Interviewer: The target is a MalT-like TPR region domain-containing protein from leotiomyceta.

Its sequence, possibly a single domain, is: MCQRALLGYEKACGPNHTSTLNVVDTFGLLYKFQGNLDEAEKMYQRALQGYEKALGLENVARYRPALVTIENLGDLFAAQERLGEAKEMYSRACTCFQALLGPSSDICQRLERRLASLDAT

The starting nanobody is: QLQLVESGGGLVQAGGSMRLSCAASGTFSNYRAGWHRQAPGKQRELVARITSRGTYYDDSVKGRFTISRDNTKNTVYLQMNSLKVEDTAVYYCAAVRYYYEGGILQYSTYWGQGTQVTVSS

The predicted pose of the binder on its target:
Amino acid sequence: MCQRALLGYEKACGPNHTSTLNVVDTFGLLYKFQGNLDEAEKMYQRALQGYEKALGLENVARYRPALVTIENLGDLFAAQERLGEAKEMYSRACTCFQALLGPSSDICQRLERRLASLDAT
Amino acid sequence: QLQLVESGGGLVQAGGSMRLSCAASGTFSNYRAGWHRQAPGKQRELVARITSRGTYYDDSVKGRFTISRDNTKNTVYLQMNSLKVEDTAVYYCAAVRYYYEGGILQYSTYWGQGTQVTVSS
């Protein structure tokens, strides 16, 4: 994924269109795989803020790509020992996925394990 | 495999002081470390935690206990002042580390075997 693809989406759809924000989230994943956690966070924060602006909070809660971005932020915060911020993200994602998919879903069970890991010490 | 060995426990009179040590078998600087305690008939509870971002203390020990870390010795300490009979417990050192494996966030948790602290009136 190159920066020119992101610029193309921004020009064609605007910086807060969900198609553009999906690409922003993908850059977050790429920076994470490169170990560049600061840039990954910038991308995920931009994606989440854009989803909230474009969709509103009610629709963000039902839009799976936005919920995945919230979980990705939780993972980045946990990896950086930002435990309060990680808990906030995981709790938000967990509540939304429970409503969307039910508490028995694999995603909800994963988020519950993530929350439990924050309390392990 | 990280191994944790607690030391420094024993008998102390109320109002006294004691320092617990937790020595790690290897590099410890990238771990979240903490002290837990378990009084007879009670559940283990978090007492203090140290991360790269700061420290946390349970309300029952704030102002009396101080957690600190010496990364050159791979050791975490719990300085306990103004001890009370209700501080009597087995104290356990714990360490948690987050890491990415195949792009997926993982975590490891390690516990020591515990050291008895007895506070007599």
């Amino acid at each position: 994924m190159c920066q020119r693809a992101l610029l193309g989406y921004e020009k064609a759809c605007g910086p807060n269109h969900t198609s553009t924000l999906n690409v922003v989230d993908t850059f977050g994943l790429l920076y994470k795989f490169q170990g560049n956690l600061d840039e990954a966070e910038k991308m995920y924060q931009r994606a989440l803020q854009g989803y909230e602006k474009a969709l509103g909070l009610e629709n963000v809660a039902r839009y799976r790509p936005a919920l995945v971005t919230i979980e990705n932020l939780g993972d980045l915060f946990a990896a950086q020992e930002r435990l309060g911020e990680a808990k906030e993200m995981y709790s938000r994602a967990c509540t939304c996925f429970q409503a969307l998919l039910g508490p028995s879903s694999d995603i909800c069970q994963r988020l519950e394990r993530r929350l439990a890991s924050l309390d392990a010490t | 495999q990280l191994q944790l060995v607690e030391s420094g426990g024993g008998l102390v009179q109320a109002g006294g002081s004691m320092r617990l040590s937790c020595a790690a078998s290897g590099t410890f600087s990238n771990y979240r470390a903490g002290w837990h305690r378990q009084a007879p008939g009670k559940q283990r509870e978090l007492v203090a935690r140290i991360t790269s971002r700061g420290t946390y203390y349970d309300d029952s020990v704030k102002g009396r206990f101080t957690i600190s870390r010496d990364n050159t010795k791979n050791t975490v300490y719990l300085q306990m002042n103004s001890l009370k009979v209700e501080d009597t417990a087995v104290y356990y050192c714990a360490a948690v580390r987050y890491y990415y494996e195949g792009g997926i966030l993982q975590y490891s948790t390690y516990w020591g075997q515990g050291t008895q602290v007895t506070v007599s009136s």

Designer: All structures and binding effects here are computed, not measured, and may be mistaken.

Interviewer: The first step is A33V in the binder's CDR1, numbering straight along the chain. What happens?

Designer: A33 only grazes the target's T121. The variant ranks higher than the start and becomes the reference, the design that further mutations are made on and compared with. Valine makes just as little contact with T121, so the interface doesn't explain the gain. Its branched side chain may help steady the nanobody's own structure.

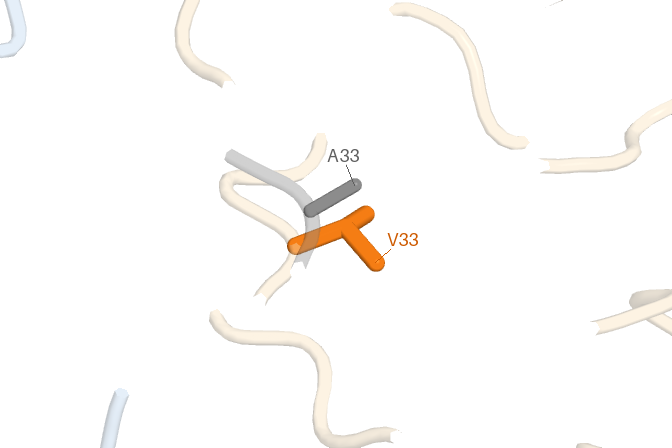
A33V is shown with the old side chain in gray and the new in orange, while target residues, blue in close-ups, are too distant to be drawn. Each close-up shows one of several predicted models, with close polar atoms joined by dashes; only those that persist from model to model count as bonds in the text.

Interviewer: What about Y98L, in CDR3?

Designer: The tyrosine rests against the target's A78 and S117, both in helices, and hydrogen-bonds to S117. Leucine is predicted to diminish binding, so Y98 stays. L98 still meets A78 but loses S117. Other contacts shift too: the binder's T51 and S52 gain hydrogen bonds to the target's E81, while its R32 and G34 lose theirs to the target's S117 and T121, respectively. A shorter side chain with no hydroxyl probably cannot bridge A78 and S117.

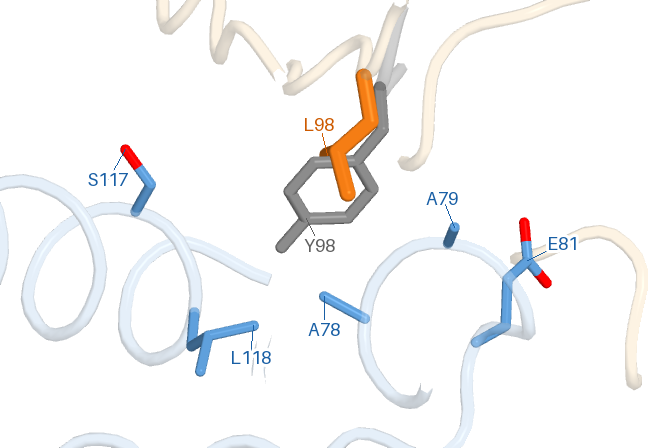
Y98L is shown with target residues A78, A79, E81, S117 and L118.

Interviewer: How does G34S in CDR1 fare?

Designer: G34 uses its backbone to hydrogen-bond to the target's T121. The serine variant comes out far behind in the prediction, and glycine is kept. There is no reliable model of the complex to take new contacts from. One possibility is that even a small side chain crowds the spot where T121, the last residue of this target sequence, approaches the binder's backbone.

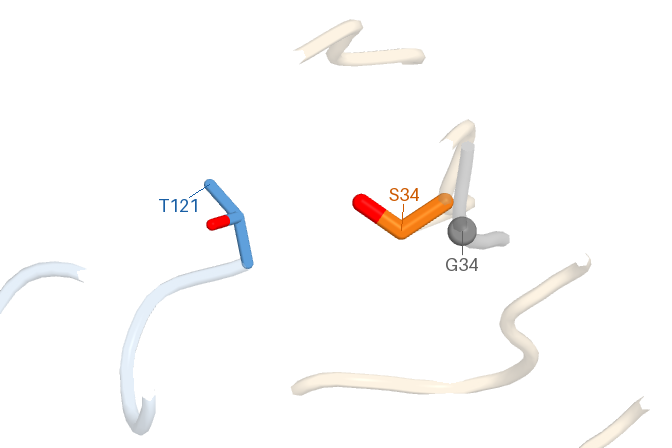
G34S is shown beside the target's T121.

Interviewer: And the reverse exchange in CDR2, S52G?

Designer: S52 makes only glancing contact with the target's Q80 and E81. Glycine ranks far lower and is dropped. The variant cannot be placed on the target with confidence, and such faint contacts don't account for that. I suspect glycine loosens the loop that positions the binder's T51 and R53 against the target's E81.

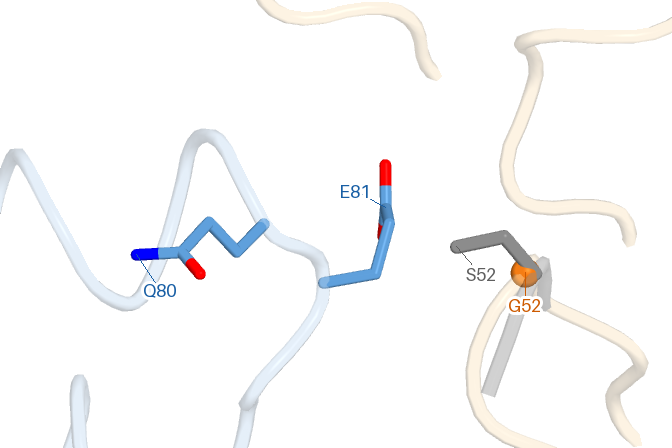
S52G is laid onto the earlier design's pose, near target residues Q80 and E81.

Interviewer: Next door, R53E reverses a charge. What does that do?

Designer: R53 lies along the target's E81 and R82 and hydrogen-bonds to the backbone of its Q80, with its own positive charge close to that of R82. The mutation is predicted to diminish binding sharply, so arginine remains. No dependable binding arrangement emerges. Glutamate would remove the repulsion with R82, but it cannot donate that hydrogen bond and would bring a negative charge near E81, which plausibly costs more.

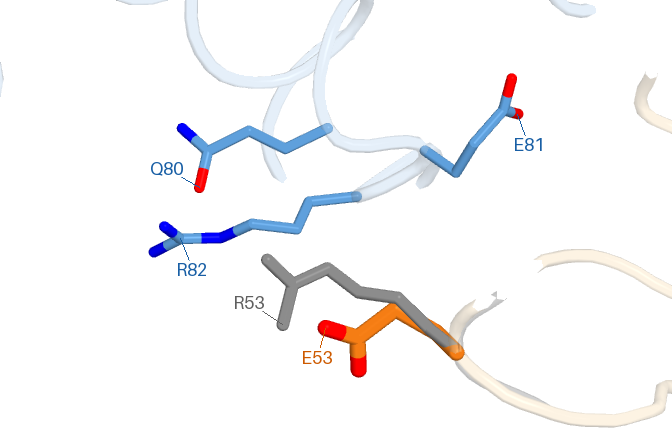
R53E is overlaid on the earlier design's pose, with target residues Q80, E81 and R82.

Interviewer: What comes of V96L, in CDR3?

Designer: V96 sits against the target's T121. Leucine is predicted to boost binding greatly, and the reference now carries A33V/V96L. L96 touches the target's S117 instead, and the binder's Y98 picks up a contact with the target's A79. The longer hydrophobic side chain seems to fill space toward the helix bearing S117, and it may also help seat the tyrosine.

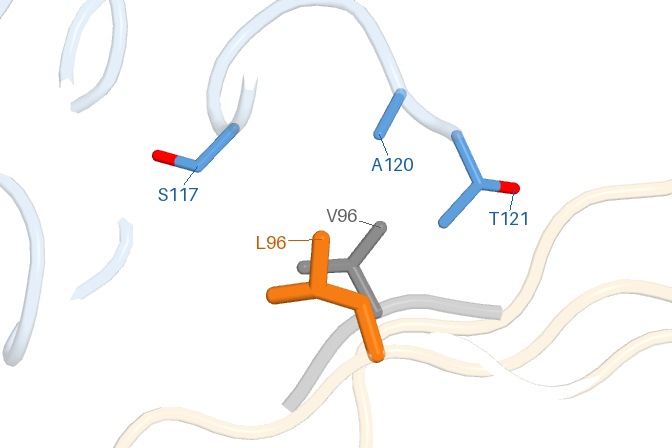
V96L is shown with target residues S117, A120 and T121.

Interviewer: Further along CDR3, what about L105E?

Designer: The leucine leans on the target's D75 and R114, and its backbone hydrogen-bonds to R114. Glutamate ranks far below the new reference and is not kept. Its placement is too uncertain for contacts to be read. Although an acid might pair with R114, it would also lie near the acidic D75. Leucine may suit the site because it can cover the hydrocarbon parts of those side chains without burying another charge.

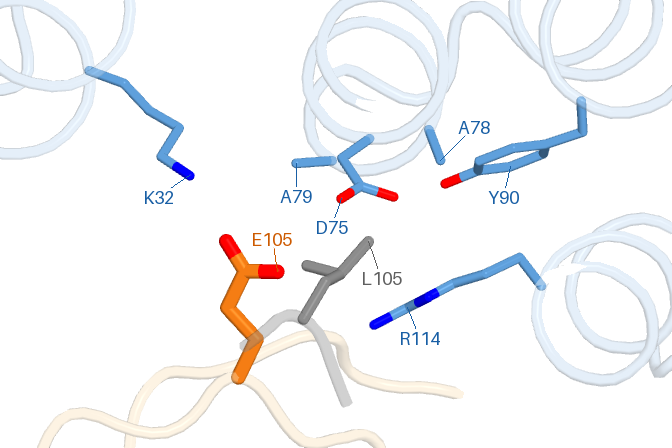
L105E is laid onto the earlier design's pose, among target residues K32, D75, A78, A79, Y90 and R114.

Interviewer: How does R53Y compare with the reference?

Designer: In this reference, R53 hydrogen-bonds to both the side chain and the backbone of the target's Q80, and still lies along E81 and R82. Tyrosine comes out behind in the prediction, leaving the reference as it is. The ring keeps contact with E81 and R82 but loses the bonds to Q80. That loss probably outweighs the new contacts that the binder's L46 and L96 make with the target's T121.

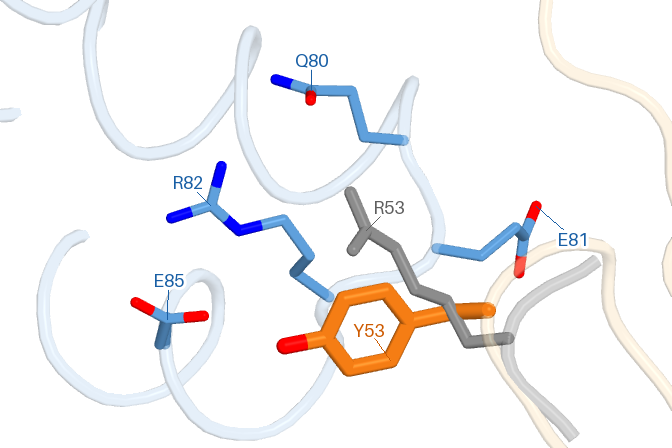
R53Y is shown with target residues Q80, E81, R82 and E85.

Interviewer: And L105N, which is polar but uncharged?

Designer: It replaces the same leucine, nestled against the target's D75 and R114. Binding is predicted to diminish steeply, so L105 stays. As with glutamate, no trustworthy complex results. Charge alone is therefore an unlikely explanation, and the two variants together suggest that this position needs nonpolar surface, despite its charged neighbors on the target.

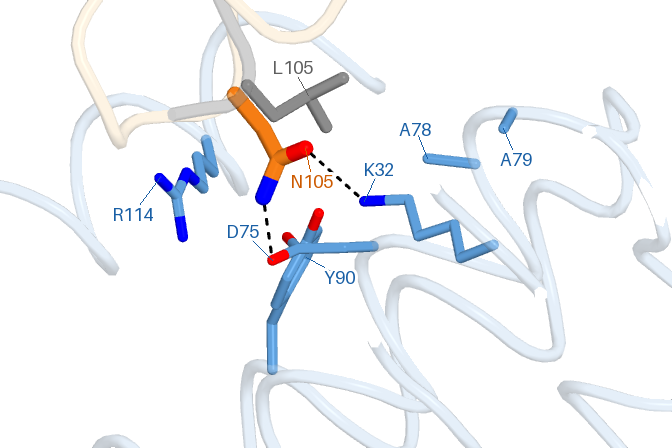
L105N is shown among target residues K32, D75, A78, A79, Y90 and R114.

Interviewer: What happens with R53W?

Designer: Again the arginine is hydrogen-bonded to the target's Q80 and stretched along E81 and R82. Tryptophan ranks much lower and is set aside. It keeps the packing and the bond to the Q80 backbone, loses the bond to the Q80 side chain, and the binder's L96 gains contact with the target's T121. It preserves more than tyrosine yet falls further, so the contacts don't explain the size of the drop. A slender, flexible, positive side chain may simply fit beside E81 better than a rigid ring or an acid.

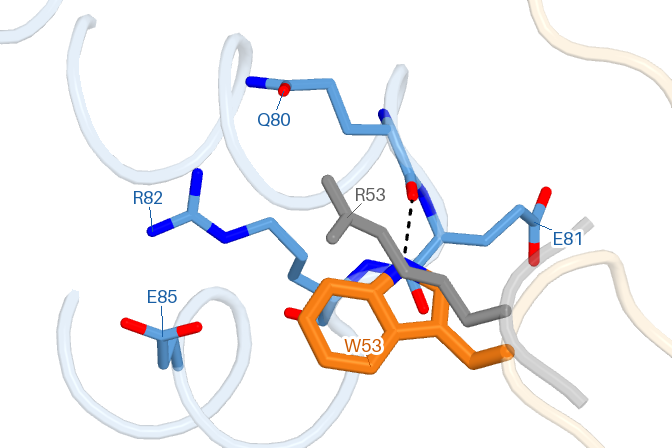
R53W is shown with target residues Q80, E81, R82 and E85.

Interviewer: Back in CDR1, what does R32H do?

Designer: The binder's R32 forms a salt bridge with the target's E81, touches its L83 and T121, and hydrogen-bonds to the backbone of its S117. The prediction puts histidine far behind, and arginine is retained. The variant has no well-defined position on the target. Histidine is shorter and mostly neutral, so it probably can neither hold the salt bridge nor span the distance between those residues.

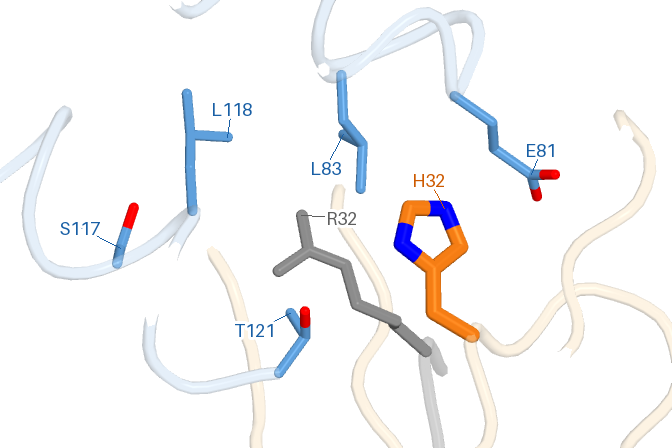
R32H is shown with target residues E81, L83, S117, L118 and T121.

Interviewer: G103V adds a side chain in CDR3. With what result?

Designer: G103 just brushes the target's K32 and F33. The variant ranks about level with the reference, which keeps its glycine. Valine does settle against F33, but an added hydrophobic contact need not bring a gain. This one may be too peripheral to matter, or be offset by a cost to the loop's shape.

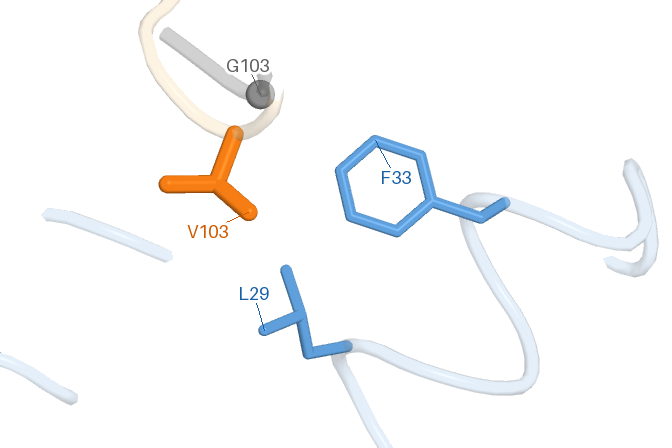
G103V is shown near target residues L29 and F33.

Interviewer: What about removing a hydroxyl in the same loop, with Y100F?

Designer: Y100 lies against the target's K32. Predicted binding is essentially unchanged, and the mutation is not carried forward. Phenylalanine keeps that contact and also reaches the target's D75 and A79. The binder's R32 gains contact with the target's L118, and Y98 with its E81, while the binder's R49 loses the target's L83 and R53 loses its bond to the Q80 side chain. These shifts may cancel out, and the hydroxyl itself looks dispensable.

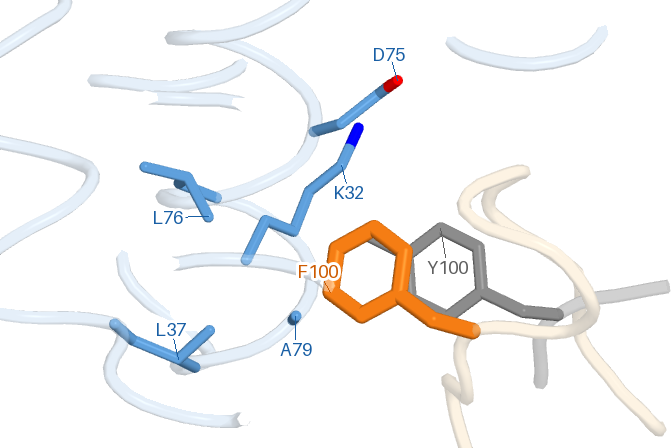
Y100F is shown with target residues K32, L37, D75, L76 and A79.

Interviewer: And Y100R?

Designer: That replaces the whole ring resting on the target's K32. Arginine comes out a long way behind in the prediction, so tyrosine stays. The complex is too uncertain to show new contacts. Since phenylalanine is tolerated, the likely causes are the loss of a flat aromatic surface and the arrival of a positive charge beside a lysine, though this step cannot separate them.

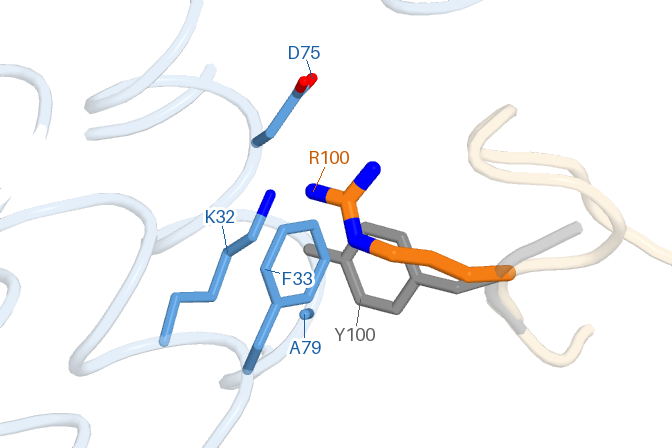
Y100R is laid onto the earlier design's pose, with target residues K32, F33, D75 and A79.

Interviewer: How does Y98W do?

Designer: Y98 now contacts the target's A78, A79 and S117, and hydrogen-bonds to S117. Tryptophan is predicted to diminish binding greatly and is not adopted. It touches the same residues, but its hydrogen bond goes to the backbone of A78 instead. The binder's L96 also loses the target's S117, while L46 gains its T121. Both leucine and tryptophan at position 98 give up the bond to S117, which suggests that tyrosine's shape and hydroxyl suit this site. The bulkier ring may also disturb L96.

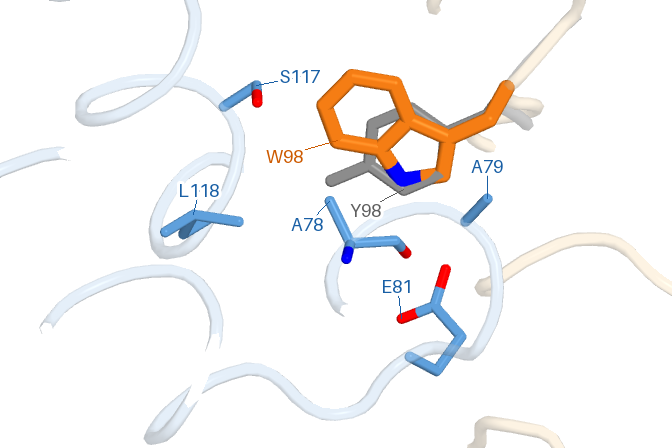
Y98W is shown with target residues A78, A79, E81, S117 and L118.

Interviewer: Which design ranks highest overall?

Designer: The A33V/V96L variant, which ranks far above the start and has a confidently predicted interface.

Its sequence is: QLQLVESGGGLVQAGGSMRLSCAASGTFSNYRVGWHRQAPGKQRELVARITSRGTYYDDSVKGRFTISRDNTKNTVYLQMNSLKVEDTAVYYCAALRYYYEGGILQYSTYWGQGTQVTVSS

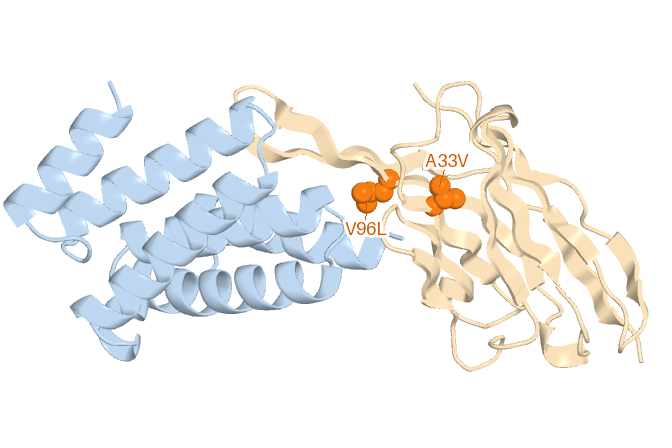
The whole final complex is shown with the target in pale blue, the binder in pale orange and the side chains changed by A33V/V96L as orange spheres.

Interviewer: So what does this target want from a binder?

Designer: Around the target's Q80, E81 and R82, the predictions favor long, positive hydrogen-bond donors: the binder's R32 for the salt bridge to E81, and R53 for the bonds to Q80. Against the target's helices, they favor a CDR3 with leucine at 96 reaching S117, tyrosine at 98 bridging A78 and S117, and leucine at 105 covering D75 and R114. Binder position 100 does about equally well with tyrosine or phenylalanine, and 103 with glycine or valine.

The target's T121 is held in the model by the binder's R32, G34, H36 and R49, though the last two are untested by mutation. Nearby, valine is favored over alanine at binder position 33, perhaps for structural reasons.

As for what to avoid in the binder, the predictions argue against histidine at 32, serine at 34, glycine at 52, an acid or a large ring at 53, leucine or tryptophan at 98, arginine at 100 and polar side chains at 105. They favor side chains that match each site in reach and hydrogen bonding, over those that merely add contact or oppose a nearby charge.